The site presented a problem of mixed chemistry: a binder had to cover aromatic and aliphatic side chains while accommodating the charged and polar groups beside them. The target was the BTB domain of the putative BTB/POZ domain-containing protein R765 from Acanthamoeba polyphaga mimivirus, and the binder was a 115-residue nanobody. All structures and binding outcomes were predicted by computer, and none was measured.

Target sequence: TNIQLVIKDDSNSITLNVNRDTLCSKIDYFNKMFNNFAESTKEIVSIYVLNAQIVRDLIDSKIYDREITAD

Starting nanobody: QVQLQESGGGLVQAGGSLRLSCAASGSFLGVYLMTWYRQAPGKQREWVATMLSRGGTRYASSVEGRFTLSRDNAKNTVYLQMNSLKPEDTAVYYCNLDDLLGSYWGQGTQVTVSS

Computed backbone of the complex, before any changes:
Amino acid sequence: TNIQLVIKDDSNSITLNVNRDTLCSKIDYFNKMFNNFAESTKEIVSIYVLNAQIVRDLIDSKIYDREITAD
Amino acid sequence: QVQLQESGGGLVQAGGSLRLSCAASGSFLGVYLMTWYRQAPGKQREWVATMLSRGGTRYASSVEGRFTLSRDNAKNTVYLQMNSLKPEDTAVYYCNLDDLLGSYWGQGTQVTVSS
């Protein structure tokens, strides 16, 4: 199931379409968050971070297990 | 790397209170879960309570209404206030942090509740 993951910091908001099961399998935070909190039923999930771009790049790296390129 | 240090355990009589602390050091990306587990001798580790870095808390039914999570963001510390303690609360209490990079554990702190 795909969801919209909204990554917010003080200045920016970045939205990713990601597979929920992939997030859970690759990132322990999402595995525990989705299994223990009401956010597990939502199509749009927000997280608040210190730097939205860095976190977006990290999540993409974890999901694809490789460097992210613009090409 | 995140490092966790628990403190605040000890011996207390039934009906008493203790406050456990879990202090986190190292780099964070601002998103994490902090979870308390406990393990009594001869038993499997049991989930106690979880706090999101922003947002809600959840408690195991056996402790809800008696235990309360709170947080001091300036100190990167989560507290577990344990009231109305019972002998069955006796266990080693472990602090766990999950962020986007990994899962980290403290060494545990002993809580003993005498009848």

Residues were numbered sequentially along each chain, without an antibody numbering scheme. Each variant was made from, and compared with, the best design to that point (the parent).

## Leu33His

Binder Leu33, in CDR1, lay against target Tyr29 and Lys32. What Leu33His produced was weaker predicted binding. The complex could not be modelled with confidence, but a polar imidazole may have been a poor replacement for leucine beside the tyrosine ring.

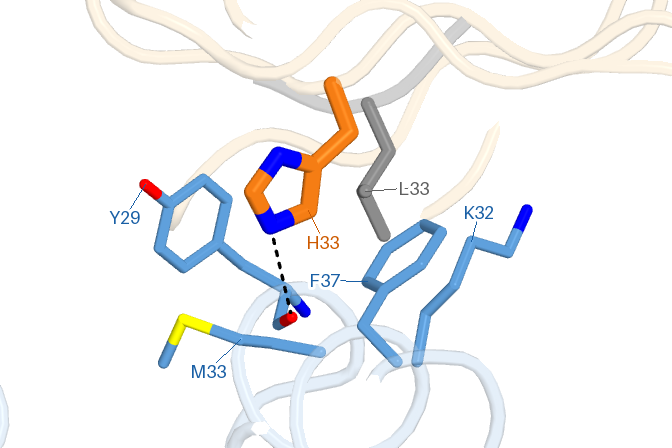
Leu33His with target Tyr29, Lys32, Met33 and Phe37; close-ups show the old side chain in gray, the new in orange and target residues in blue. Dashes in these pictures mark polar contacts in a single prediction; the discussion ignores those that don't recur across predictions.

## Leu101Met

In CDR3, binder Leu101 contacted target Leu58. When Leu101Met was tried, modelled binding held about steady, and the parent was retained. Methionine made the same contact, suggesting that either flexible hydrophobic side chain could serve.

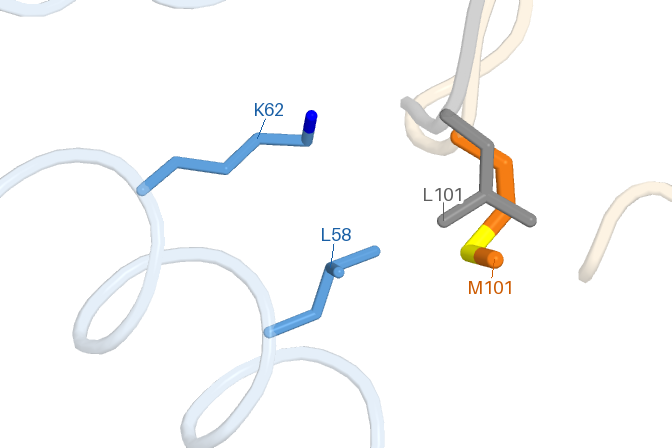
Leu101Met with target Leu58 and Lys62.

## Leu52Gln

Binder Leu52, in CDR2, rested on target Phe37. Predicted binding after Leu52Gln was stronger, and this variant became the parent. Glutamine kept the Phe37 contact. Binder Leu33 gained target Met33 and binder Arg58 packed against target Asn36, while binder Leu29 lost target Val55. The benefit may have come from this resettling of the interface.

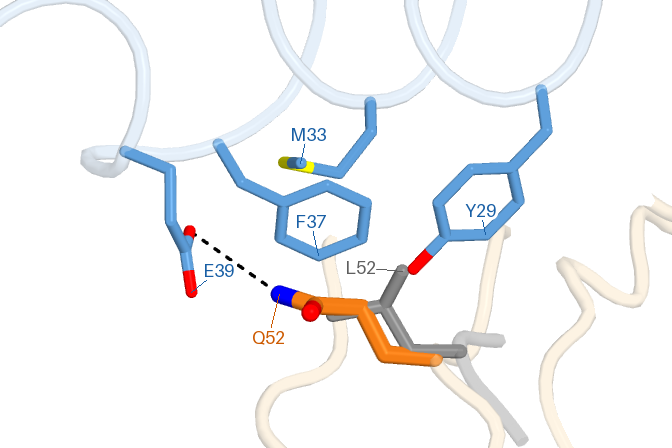
Leu52Gln with target Tyr29, Met33, Phe37 and Glu39.

## Gly56Met

Gly56 of binder CDR2 only grazed target Phe37. Gly56Met yielded a binder predicted to be looser. Methionine packed against Phe37, and binder Gln52 reached target Met33, so the contacts did not explain the decline. The loop may have needed glycine's backbone freedom.

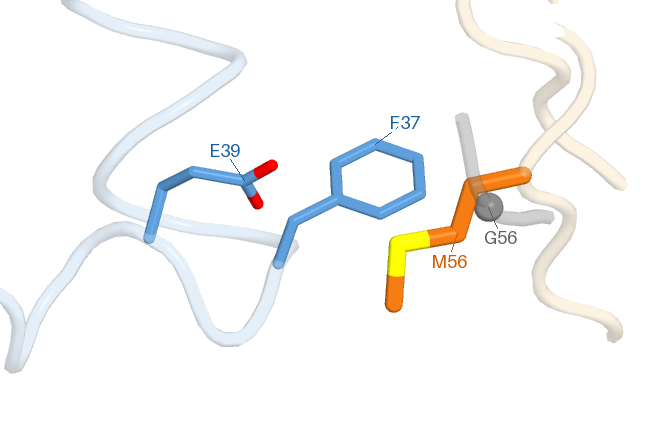
Gly56Met with target Phe37 and Glu39.

## Asp99Lys

Binder Asp99, in CDR3, made marginal contact with target Tyr29. Asp99Lys greatly weakened computed binding, and no reliable pose emerged. The charge reversal might have disturbed the loop or repelled target Lys32, which formed a salt bridge with neighboring binder Asp98.

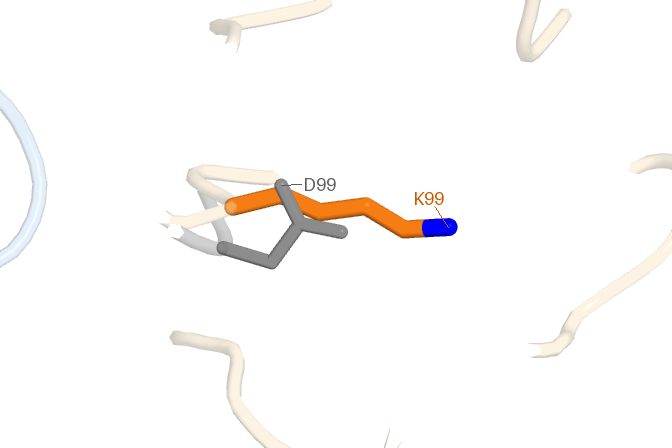
Asp99Lys, with no target residue near enough to be drawn.

## Phe28Lys

Phe28 of binder CDR1 lay at the edge of the site, brushing target Leu50. Phe28Lys produced tighter predicted binding and was carried forward. Lysine touched Leu50 just as lightly, leaving the gain unexplained by contacts. A charged side chain may simply have suited this peripheral position.

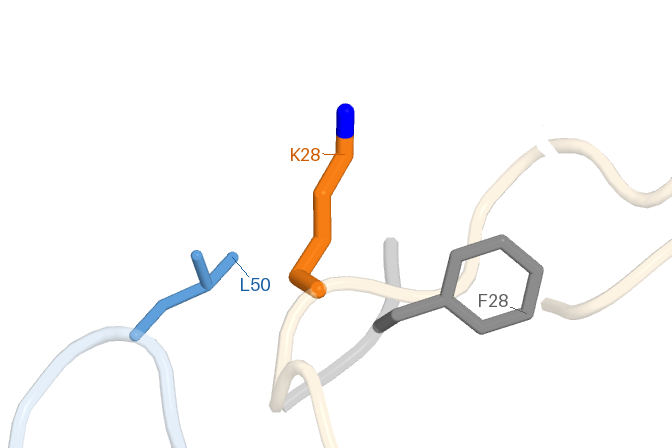
Phe28Lys with target Leu50.

## Thr35Lys

Binder Thr35, in CDR1, sat just within reach of target Lys32. With Thr35Lys, modelled binding dropped sharply. No dependable pose was obtained, although crowding and repulsion between the two lysines were plausible causes.

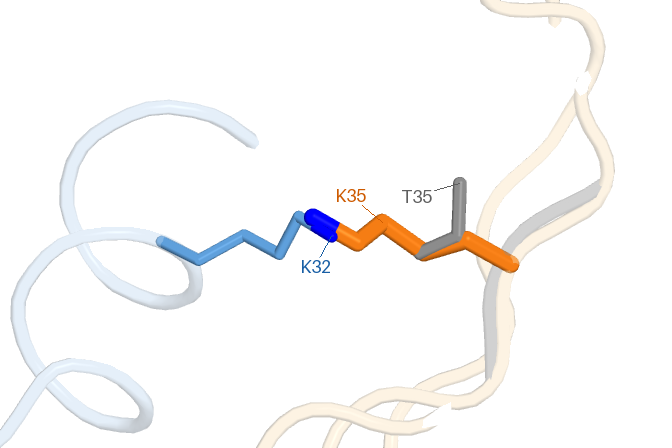
Thr35Lys, laid onto the parent's pose, with target Lys32.

## Gly30Thr

Binder Gly30, in CDR1, skimmed target Tyr48, Val49 and Leu50. Binding after Gly30Thr was predicted to be weaker. Threonine packed on Leu50, but binder Leu29 lost its backbone hydrogen bond to that residue, and binder Leu100 lost target Ile59. Binder Asp98 also met the like-charged target Asp28. A branched side chain probably displaced the closely apposed backbone.

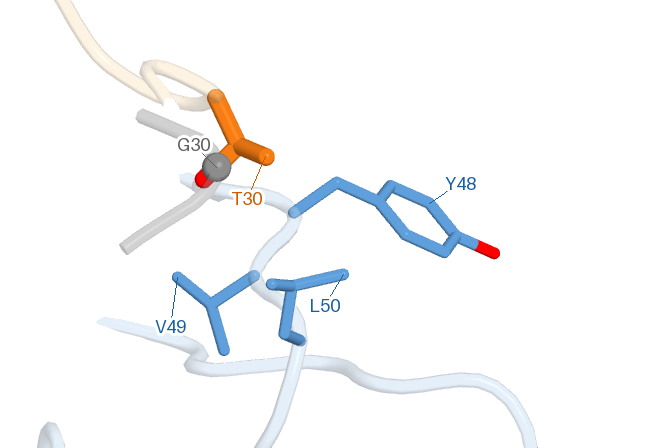
Gly30Thr with target Tyr48, Val49 and Leu50.

## Thr50Ile

In CDR2, binder Thr50 contacted target Phe37. Thr50Ile gave a tighter binder in the model and was adopted into the parent. Isoleucine reached target Lys32 and Asn36 as well as Phe37, and binder Thr35 now packed against Lys32. The larger, nonpolar side chain apparently filled the space better while preserving threonine's β-branch.

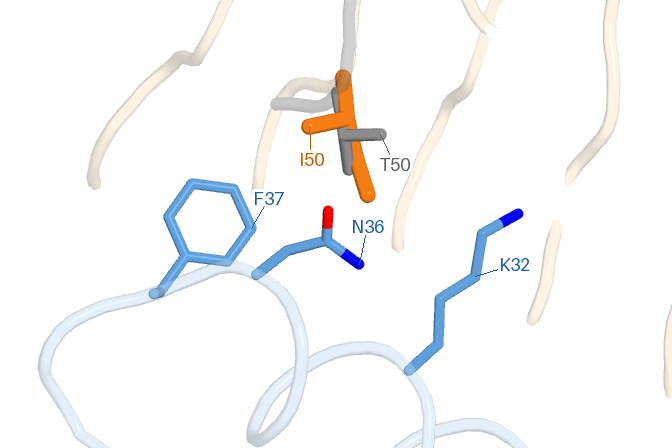
Thr50Ile with target Lys32, Asn36 and Phe37.

## Leu29Asp

Binder Leu29, in CDR1, formed a backbone-to-backbone hydrogen bond with target Leu50. Leu29Asp severely weakened predicted binding. Aspartate scarcely reached Leu50, the hydrogen bond disappeared, and binder Leu100 lost target Ile59. A carboxylate was probably costly in these nonpolar surroundings and shifted the backbone.

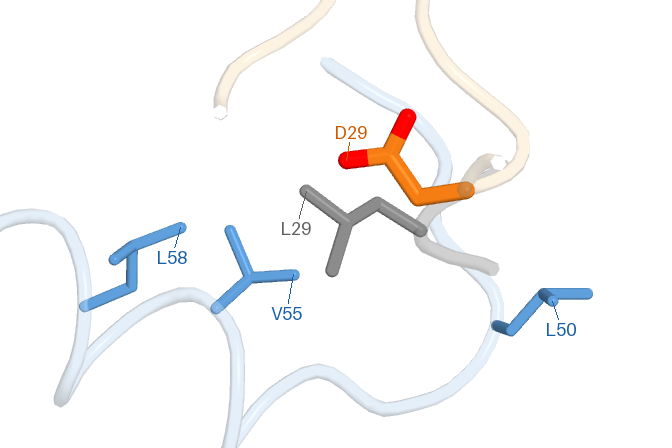
Leu29Asp with target Leu50, Val55 and Leu58.

## Gln52Tyr

The parent's Gln52 lay against target Phe37. What Gln52Tyr produced was much weaker computed binding. Tyrosine contacted target Met33 and Phe37 and hydrogen-bonded to target Glu39, but binder Thr35 lost its packing on target Lys32, and binder Leu100 lost target Leu58. The ring, bulkier than leucine or glutamine, may have levered the binder away elsewhere.

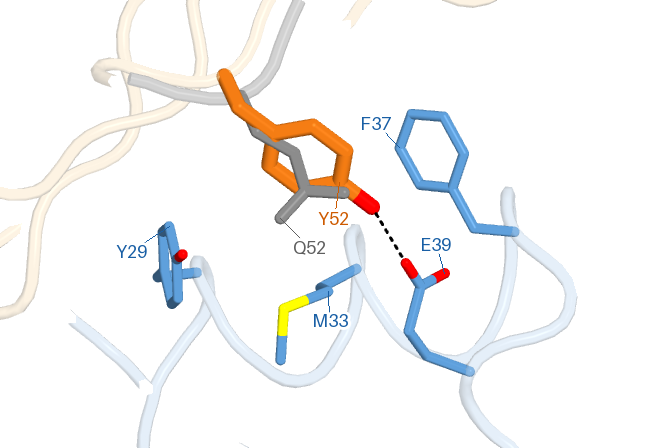
Gln52Tyr with target Tyr29, Met33, Phe37 and Glu39.

## Ile50Phe

Binder Ile50 spanned target Lys32, Asn36 and Phe37. When Ile50Phe was tried, modelled binding fell steeply. Phenylalanine retained Asn36 and Phe37 but lost Lys32. Hydrophobicity alone seemed insufficient, with the flat ring fitting less well than a compact, branched chain.

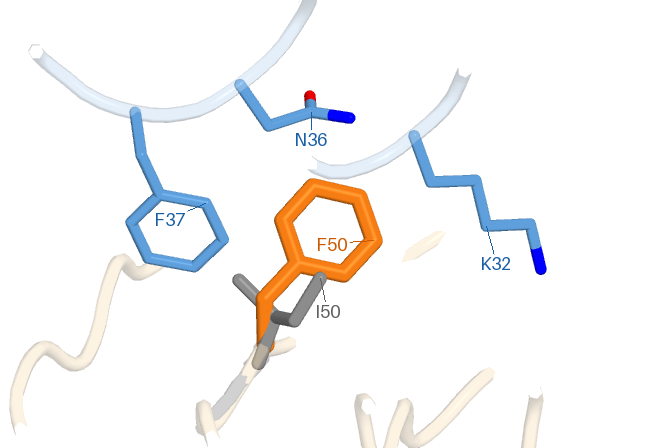
Ile50Phe with target Lys32, Asn36 and Phe37.

## Ile50Ser

Ile50Ser replaced the same isoleucine with a small polar residue. Predicted binding was weaker. Serine touched only target Phe37, and binder Thr35 lost both its packing and a hydrogen bond with target Lys32. Binder Leu33 and Asp98 gained packing on Phe37 and Lys32, respectively, but serine probably left the space underfilled.

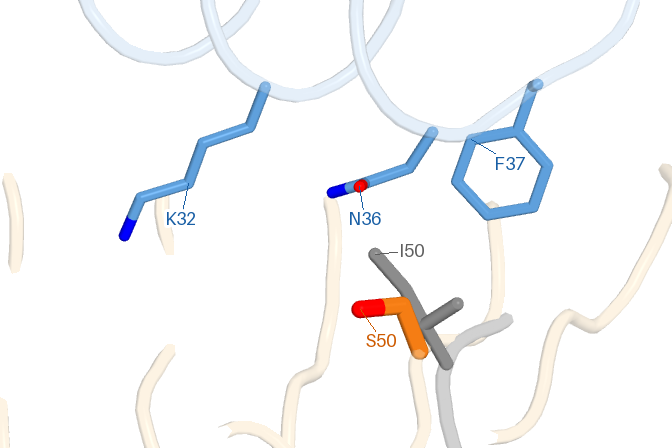
Ile50Ser with target Lys32, Asn36 and Phe37.

## Val31Arg

Binder Val31, in CDR1, nestled among target Tyr29, Ile47 and Val49. Val31Arg yielded a far looser binder in the model. Arginine hydrogen-bonded to Tyr29 and still packed on Tyr29 and Ile47, but lost Val49, while binder Leu100 lost target Leu58 and Ile59. This hydrophobic patch appeared unable to accommodate a long, charged side chain.

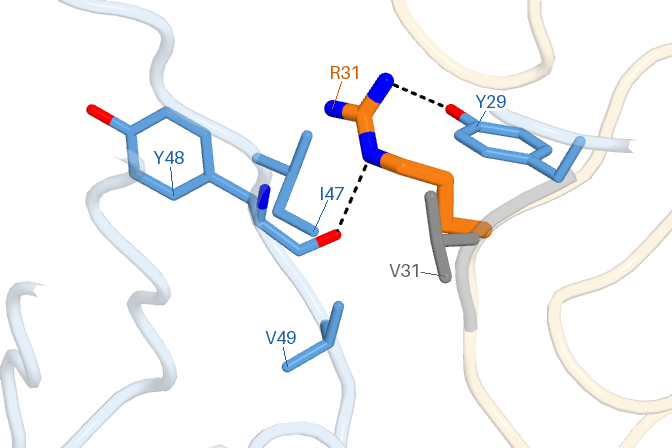
Val31Arg with target Tyr29, Ile47, Tyr48 and Val49.

## Ile50Lys

Ile50Lys placed a positive charge where binder Ile50 had touched target Lys32, Asn36 and Phe37. The substitution greatly weakened predicted binding. Lysine contacted only Asn36, to which it hydrogen-bonded. Binder Thr35 lost its interactions with Lys32, and binder Leu33 exchanged target Met33 for Phe37. Lost nonpolar packing and repulsion from Lys32 likely outweighed the new bond.

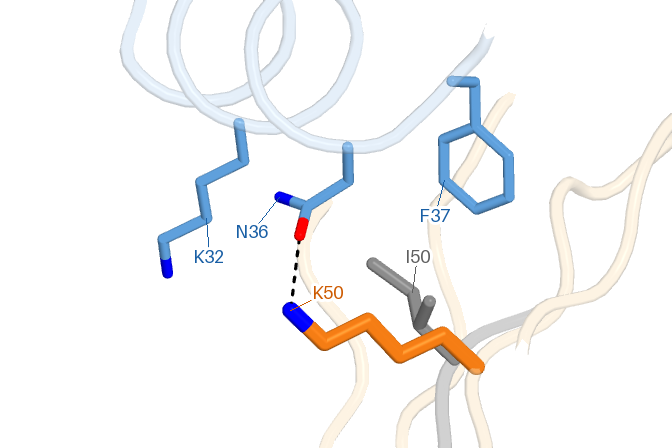
Ile50Lys with target Lys32, Asn36 and Phe37.

## Leu100Ala

Binder Leu100, in CDR3, packed among target Tyr29, Phe30, Val55, Leu58 and Ile59. Leu100Ala produced much weaker predicted binding. Alanine only grazed target Ile27, Tyr29 and Lys62. New contacts elsewhere, including a backbone hydrogen bond from binder Leu101 to Lys62, apparently could not offset the emptied hydrophobic pocket.

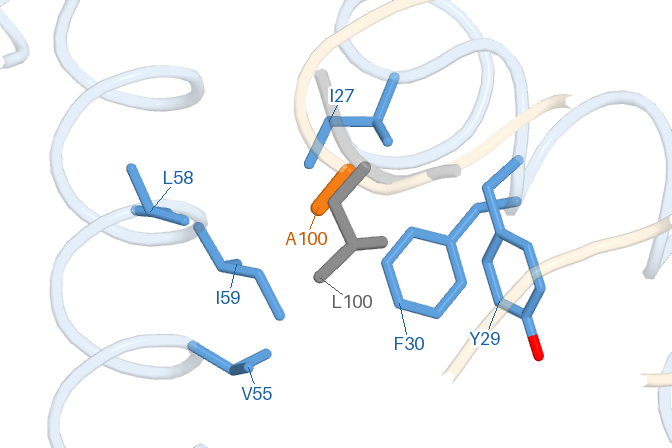
Leu100Ala with target Ile27, Tyr29, Phe30, Val55, Leu58 and Ile59.

## Final design

The best design carried Phe28Lys+Thr50Ile+Leu52Gln. It was predicted to bind far better than the starting nanobody, and its interface was modelled with moderate confidence.

Final sequence: QVQLQESGGGLVQAGGSLRLSCAASGSKLGVYLMTWYRQAPGKQREWVAIMQSRGGTRYASSVEGRFTLSRDNAKNTVYLQMNSLKPEDTAVYYCNLDDLLGSYWGQGTQVTVSS

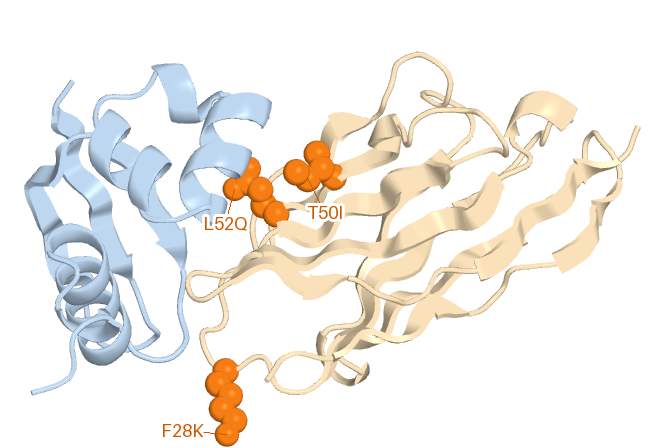
The final complex, with the target in pale blue, the binder in pale orange and side chains that differ from the start as orange spheres.

## Requirements of the site

The predictions favored aliphatic side chains at the main packing positions: binder Leu100 in the pocket around target Phe30, Leu58 and Ile59; Val31 against target Tyr29, Ile47 and Val49; Leu33 beside target Tyr29; and Ile50 across target Lys32, Asn36 and Phe37. Binder Leu29 and Gly30 appeared to preserve the backbone hydrogen bond to target Leu50. Target Lys32 was the polar focus, hydrogen-bonded by binder Thr35, Tyr37 and Asn96 and salt-bridged to Asp98, although of these only Thr35 was varied. Elsewhere on the binder, the predictions preferred Lys28, Gln52, Gly56 and Asp99, and accepted leucine or methionine at 101.

They disfavored positive charge near target Lys32, charged residues at binder positions 29 and 31, aromatic rings at 50 and 52, and small side chains at 50 and 100. An added contact or hydrogen bond was no guarantee of better predicted binding, particularly when existing packing was lost.